The binding site on this nucleotidyltransferase from Cytophagales posed a problem of mixed chemistry: aromatic and aliphatic side chains lay among acidic and basic ones, on a surface assembled from helices, strands and loops. Covering such a surface can shield nonpolar groups from water, but it can also strip water from charges.

The target had this sequence: MVQNKQEVFQLIQNHQPAIKQLGAERIGLFGSFVREEQKDGSDVDLVVEFTEGKKTYRNFMNLADYLEALLNRKVELVTWESLASFVKRNVQEEIEYVTFID

The starting design, a helical minibinder of 84 residues, had this sequence: MSEELRARAEREFQRLRRRVARSGIAFVRDYLSMGLPDDAGPDIRRVYEAFMAYLRAELARLEAGLPPGAYDTFEEALRAYDAQ

Structure prediction before any mutation:
Amino acid sequence: MVQNKQEVFQLIQNHQPAIKQLGAERIGLFGSFVREEQKDGSDVDLVVEFTEGKKTYRNFMNLADYLEALLNRKVELVTWESLASFVKRNVQEEIEYVTFID
Amino acid sequence: MSEELRARAEREFQRLRRRVARSGIAFVRDYLSMGLPDDAGPDIRRVYEAFMAYLRAELARLEAGLPPGAYDTFEEALRAYDAQ
Repeated sequence: MVQNKQEVFQLIQNHQPAIKQLGAERIGLFGSFVREEQKDGSDVDLVVEFTEGKKTYRNFMNLADYLEALLNRKVELVTWESLASFVKRNVQEEIEYVTFID
Repeated sequence: MSEELRARAEREFQRLRRRVARSGIAFVRDYLSMGLPDDAGPDIRRVYEAFMAYLRAELARLEAGLPPGAYDTFEEALRAYDAQ
């Protein structure tokens, strides 16, 4: 079970081949984990940016399952398109992206 | 439908419920825009269609100013889809 922002980043970065294969171009962290205000019951809040043509129901469902298993916490996986405007602005102000390496 | 697929569907359904409650209409419309490949098997298609039926019911509630809560479980959504 991840306990903080650094563990989330490390696990996602170390598993980037599988995450990219599920269609993710970028993953960003927001919410309590990025603010370092997480509690034992906190979900991990992530934005996924899909590669062109990869935003599909199957990829989204499989990625959510994969990330929950990887992080051993409930994951709130969202796209920018799914956020109301005021929420999107708040997320944009705090989001931190995982660095993917080729 | 296998027990494994039902368990996956229930987990994804509960994620959908949390997102509807947190993000409302924007999330519902975005998720409804996602497609299913034509080669999906019949069990996967039933799961997908049950989710779409759930989200359409939630959209109608939210547009009417009602709180979300069309269905509480994947099995309820599946039964609603199968009854059409």

All structures and binding effects described here, however plausible, were computed rather than measured. Each mutant was made from and compared with the baseline, the best design up to that point. Mutations always refer to the binder.

Relative to the starting baseline, Arg22Asp was predicted to bind worse. Arg22, in helix 1, had formed salt bridges with the target's Asp43, Asp45 and Glu76. The mutant could not be placed reliably on the target, so its contacts were unknown, but a carboxylate facing this acidic cluster would plausibly turn attraction into repulsion. Arg22 was kept.

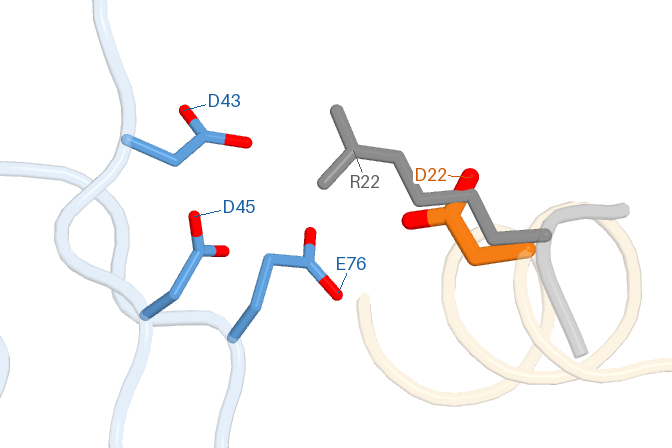
Arg22Asp is laid onto the baseline pose near target Asp43, Asp45 and Glu76, with the old side chain gray, the new one orange and target residues blue. Here and below, any dashes link polar atoms that lie close in one sampled model; the text goes by what most predictions agree on, which may be fewer bonds.

The Glu12Gln mutant engaged the target about as strongly as the baseline did in the predictions. Glu12, in helix 1, had rested against target Met61. Glutamine preserved that contact and added a hydrogen bond to target Asp65, while binder Arg15 stopped packing against target Glu68. The new bond brought no evident net benefit, and the baseline stood.

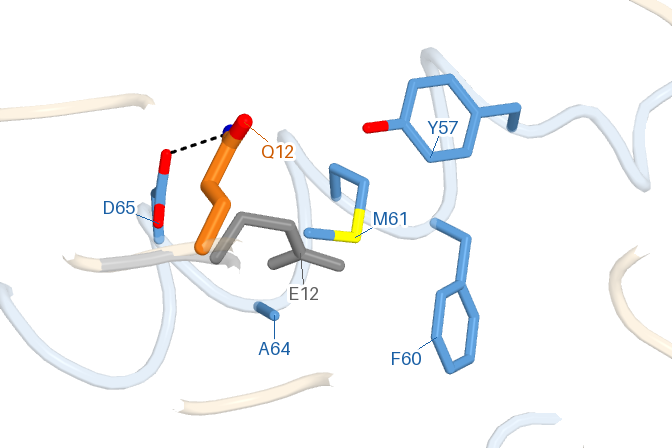
Glu12Gln is shown with target Tyr57, Phe60, Met61, Ala64 and Asp65.

Following Ala40Ile, the binder was predicted to bind more weakly. Ala40 sat in a loop and only grazed target Arg58, and the mutant gave no dependable bound structure. So marginal a contact did not explain the loss, although a bulkier, β-branched residue may have suited the loop poorly. Alanine was retained.

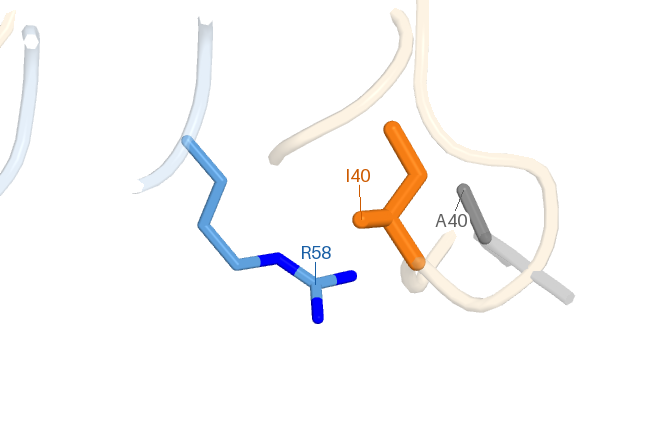
Ala40Ile is shown beside target Arg58.

The Ser23Phe mutant showed far better predicted binding and became the baseline. Ser23, in helix 1, had scarcely reached target Ser82 and Leu83, whereas phenylalanine packed against target Val78 and Leu83. Binder Ala26 also gained contact with Leu83, while binder Arg22 lost its packing on target Glu76. The large ring probably covered a nonpolar patch that the small, polar serine had left open.

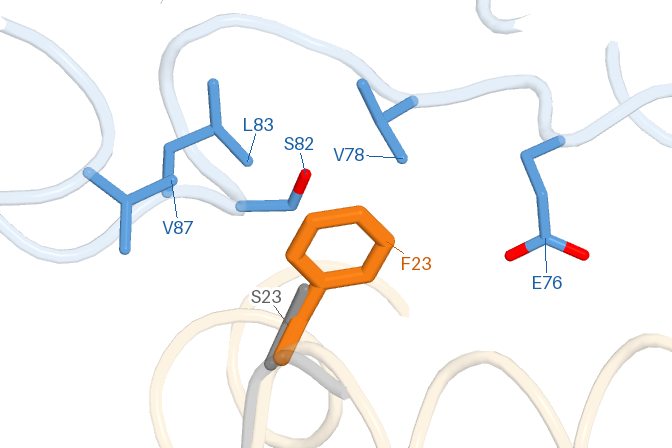
Ser23Phe is shown among target Glu76, Val78, Ser82, Leu83 and Val87.

Predicted affinity for Arg19Leu was classed as improved, and the mutation was carried forward. In the baseline, Arg19 of helix 1 had lain against target Glu76 and hydrogen-bonded to the backbone of target Leu77. Leucine kept only the packing. Elsewhere, binder Arg18 gained a salt bridge to target Glu68 and contact with Lys74, binder Phe23 reached target Val87, and binder Arg8 lost contact with target Met61. Removing a charge from this arginine-rich helix may have let its neighbours settle more favorably.

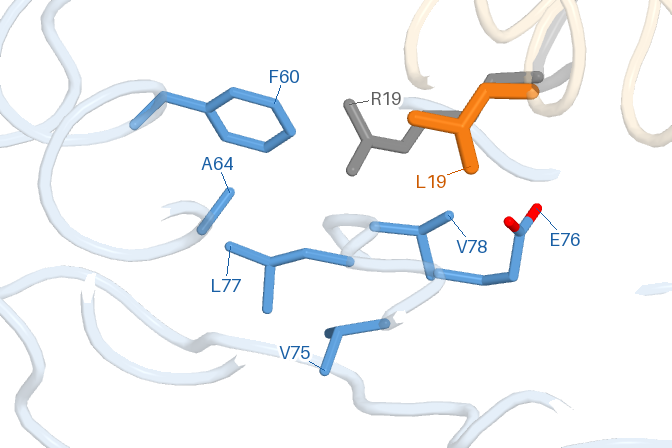
Arg19Leu is shown with target Phe60, Ala64 and the strand from Val75 to Val78.

When Phe27Tyr was put into the binder, computed affinity held roughly level. Phe27, in helix 2, had packed against target Ser82 and shared a backbone-to-backbone hydrogen bond with it. Tyrosine kept both, added packing on target Phe60 and Val78, and hydrogen-bonded to the backbone of target Leu77. The cost of desolvating the hydroxyl may have offset these additions, and Phe27 stayed.

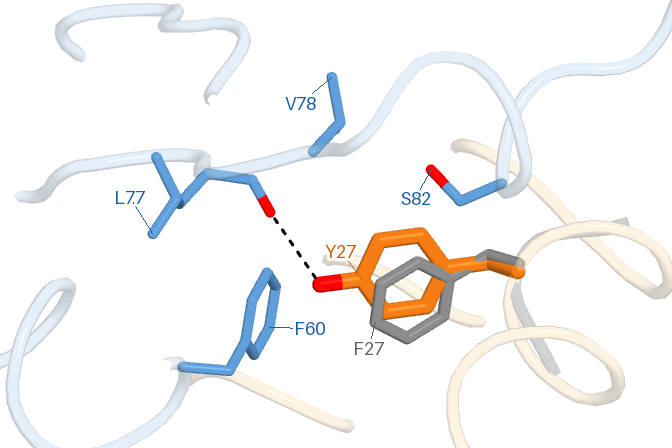
Phe27Tyr is shown with target Phe60, Leu77, Val78 and Ser82.

Relative to the baseline, Phe23Ile was predicted to bind far worse. The ring had spanned the target's Phe30, Val78, Leu83 and Val87, of which isoleucine reached only Val78. Other contacts shifted too: binder Arg8 lost its salt bridge to target Asp65 and approached the like-charged target Arg58, which paired with binder Glu12. Hydrophobicity alone appeared insufficient at position 23 without the breadth of the ring, and phenylalanine was kept.

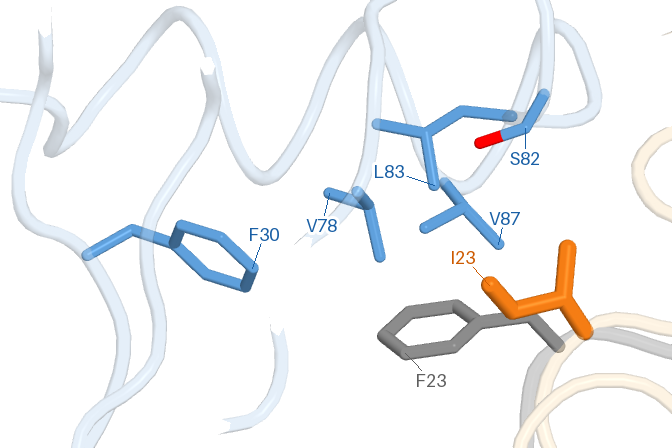
Phe23Ile is shown among target Phe30, Val78, Ser82, Leu83 and Val87.

The Arg15Asn mutant, as modelled, engaged the target far less strongly than the baseline did. Arg15, in helix 1, had packed on target Ala64 and formed salt bridges with Asp65 and Glu68. Asparagine only brushed target Glu68 and Val75, and binder Arg18 also lost its bridge to Glu68. A short, neutral amide presumably lacked both the reach and the charge to serve this acidic helix face. Arg15 remained.

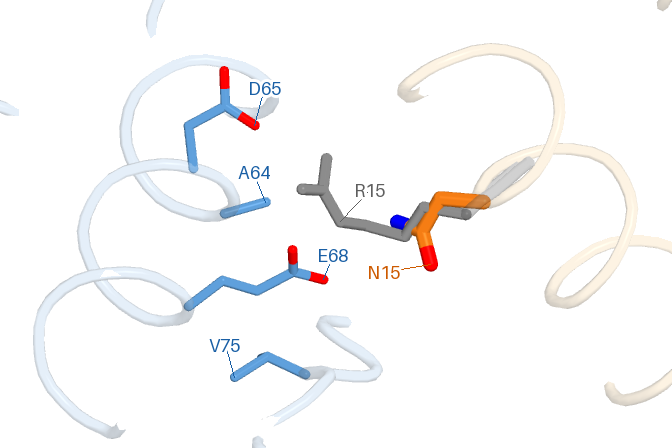
Arg15Asn is shown with target Ala64, Asp65, Glu68 and Val75.

Following Ile44Glu, the binder was predicted to bind more strongly, and this mutant became the baseline. Ile44, in helix 3, had made no persistent contact with the target, whereas glutamate formed a salt bridge with target Arg58. The gain most likely came from giving that basic residue a partner at a previously idle position.

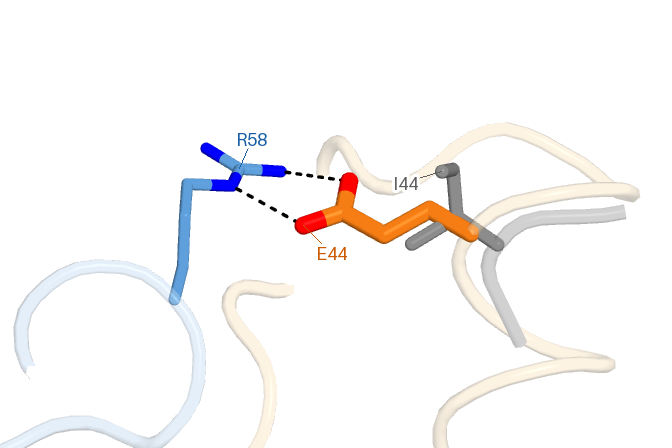
Ile44Glu is shown beside target Arg58.

The double mutant carrying Tyr31Val and Phe51His showed better predicted binding, and both mutations were carried forward. Tyr31, in helix 2, had contacted target Tyr57, Phe60 and Met61, while valine touched only Tyr57. In helix 3, His51 preserved the packing of Phe51 on Tyr57 and added a hydrogen bond to it. Binder Arg15 and Leu16 gained contact with target Met61, and binder Phe27 with target Phe60, while binder Leu36 lost contact with Tyr57. The new bond, closer seating around the smaller valine, or both could have been responsible, since neither mutation was tested alone.

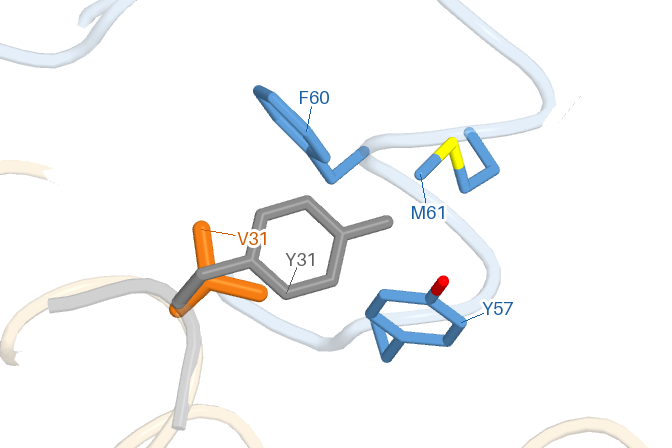
Tyr31Val is shown with target Tyr57, Phe60 and Met61.

Predicted affinity for Pro37Gln was classed as essentially unaltered. The loop residue Pro37 had rested on target Thr56 and Arg58. Glutamine did the same and added hydrogen bonds to target Thr56 and Asn59, while binder Ala26 gained contact with target Ser82. Competition from water or the loss of proline's rigidity may have cancelled any benefit. The mutation was not adopted.

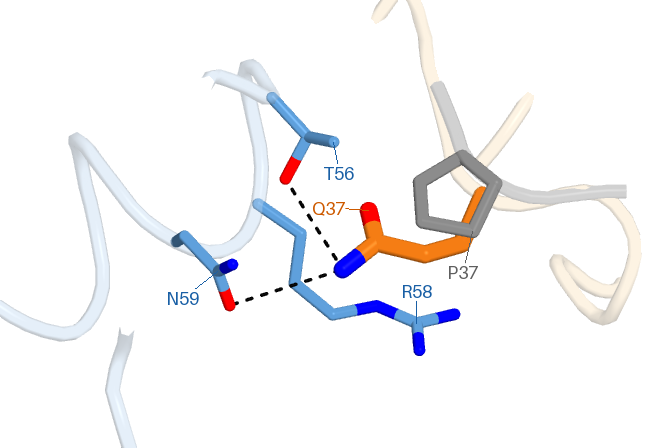
Pro37Gln is shown with target Thr56, Arg58 and Asn59.

When Arg18Asn was introduced, computed affinity stayed about the same. Arg18, in helix 1, had bridged to target Glu68 and Glu76, but had also pressed against the positively charged target Lys74. Asparagine made only glancing contact with Lys74 and Glu76. Attraction and repulsion were probably removed together, with little net effect, and the baseline was unchanged.

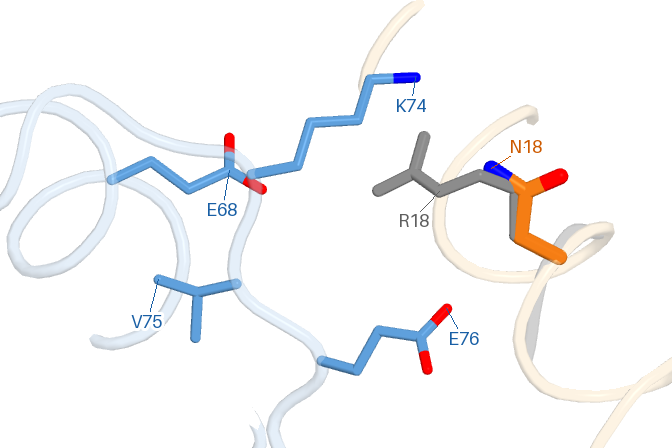
Arg18Asn is shown with target Glu68, Lys74, Val75 and Glu76.

Relative to the baseline, the combination of Arg18Glu and Phe23Ala was predicted to bind worse. Glu18 traded the arginine's salt bridges for a bridge to target Lys74. Ala23 gave up the ring's packing on target Val78 and Leu83 and hardly reached Ser82. Among other shifts, binder Phe27 lost contact with target Phe60. The earlier single mutants pointed to the missing ring as the likelier cause, but this pair could not show whether Glu18 helped or hurt. Neither mutation was kept.

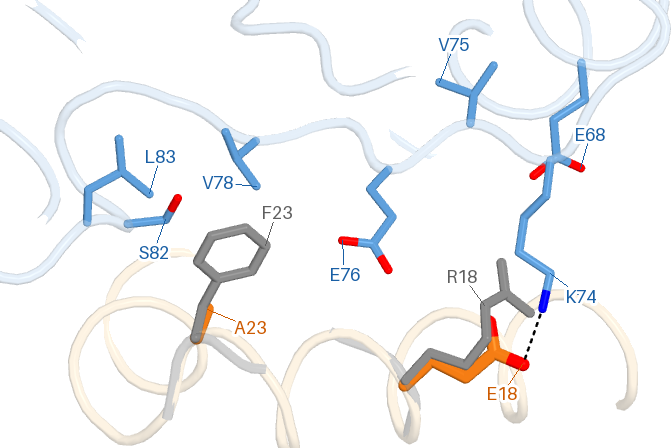
Arg18Glu and Phe23Ala are shown with target residues including Glu68, Lys74, Glu76, Val78, Ser82 and Leu83.

The Leu19Ile mutant was expected to engage the target about as strongly as the baseline did. Both isomers lay against target Glu76. Surrounding contacts were exchanged: binder Phe23 gained target Phe30, for example, while binder Arg11 and Arg18 lost their salt bridges to target Asp65 and Glu76, respectively. Branching seemed to matter little at this position, and leucine stayed.

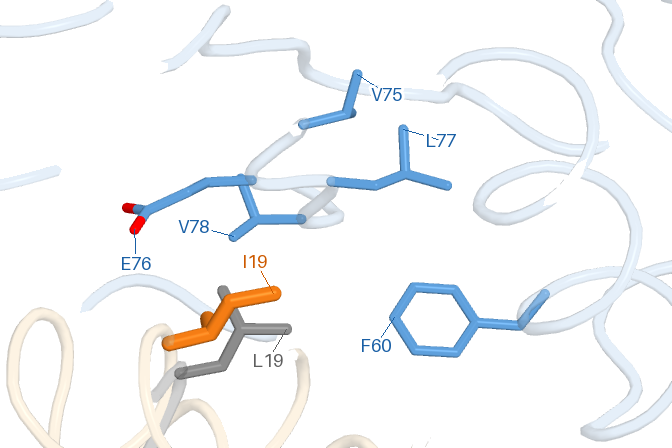
Leu19Ile is shown with target Phe60 and the strand from Val75 to Val78.

Following Leu19His, modelled binding was about as strong as before, so leucine was again retained. Histidine kept the contact with target Glu76 and hydrogen-bonded to the backbone of target Leu77, as arginine once had. The similar results for leucine, isoleucine and the largely neutral histidine suggested that shedding arginine's charge or length mattered more than this bond.

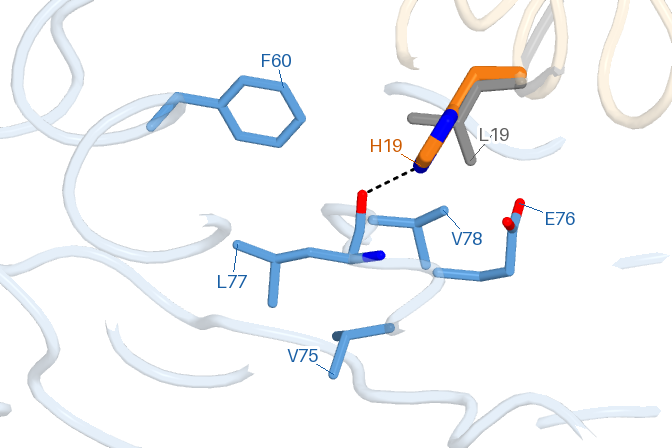
Leu19His is shown with target Phe60, Val75, Glu76, Leu77 and Val78.

The Phe27Leu mutant showed essentially unchanged predicted binding and was not adopted. Leucine maintained the packing and backbone hydrogen bond with target Ser82 but lost target Phe60, which binder Leu19 now touched. Phenylalanine, tyrosine and leucine all preserved the Ser82 contacts, which may explain why they were interchangeable.

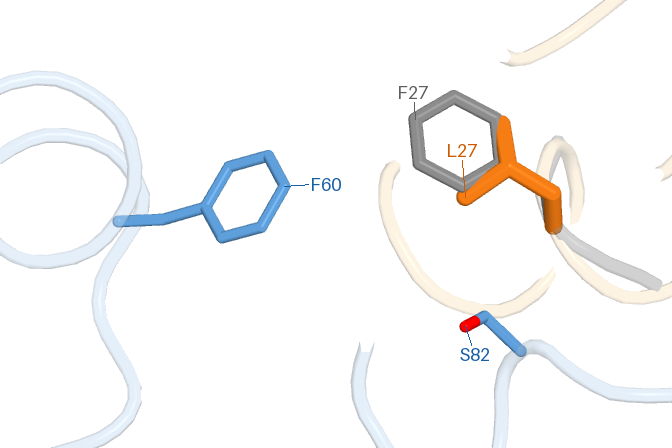
Phe27Leu is shown with target Phe60 and Ser82.

The best design overall carried Arg19Leu, Ser23Phe, Tyr31Val, Ile44Glu and Phe51His. It was predicted to bind far better than the starting design, and its interface was modelled with confidence.

Its sequence was: MSEELRARAEREFQRLRRLVARFGIAFVRDVLSMGLPDDAGPDERRVYEAHMAYLRAELARLEAGLPPGAYDTFEEALRAYDAQ

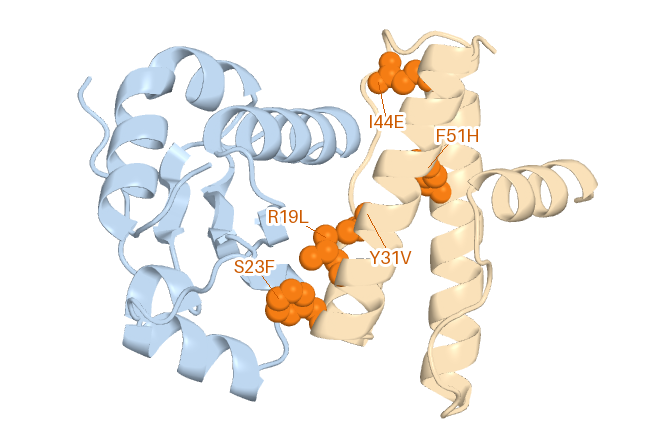
The whole final complex is shown with the target pale blue, the binder pale orange and the side chains that differ from the start as orange spheres.

Taken together, the predictions favored a binder with a large aromatic side chain at position 23, over target Val78 and Leu83, and long cationic side chains facing the acidic clusters: Arg15 for target Asp65 and Glu68, and Arg22 for target Asp45 and Glu76. They also favored an acidic residue at position 44 for target Arg58, an uncharged residue at position 19, and the pairing of Val31 and His51 around target Tyr57. Binder Met34, Gly35, Tyr48 and Met52 also contacted that tyrosine, although their contributions went untested.

Binder positions 12, 18, 27 and 37 tolerated the single substitutions tried, and extra hydrogen bonds did not by themselves raise predicted affinity. The predictions argued against a smaller side chain at position 23, even a hydrophobic one, a short neutral residue at 15, an acid at 22, and isoleucine in place of the loop alanine at 40.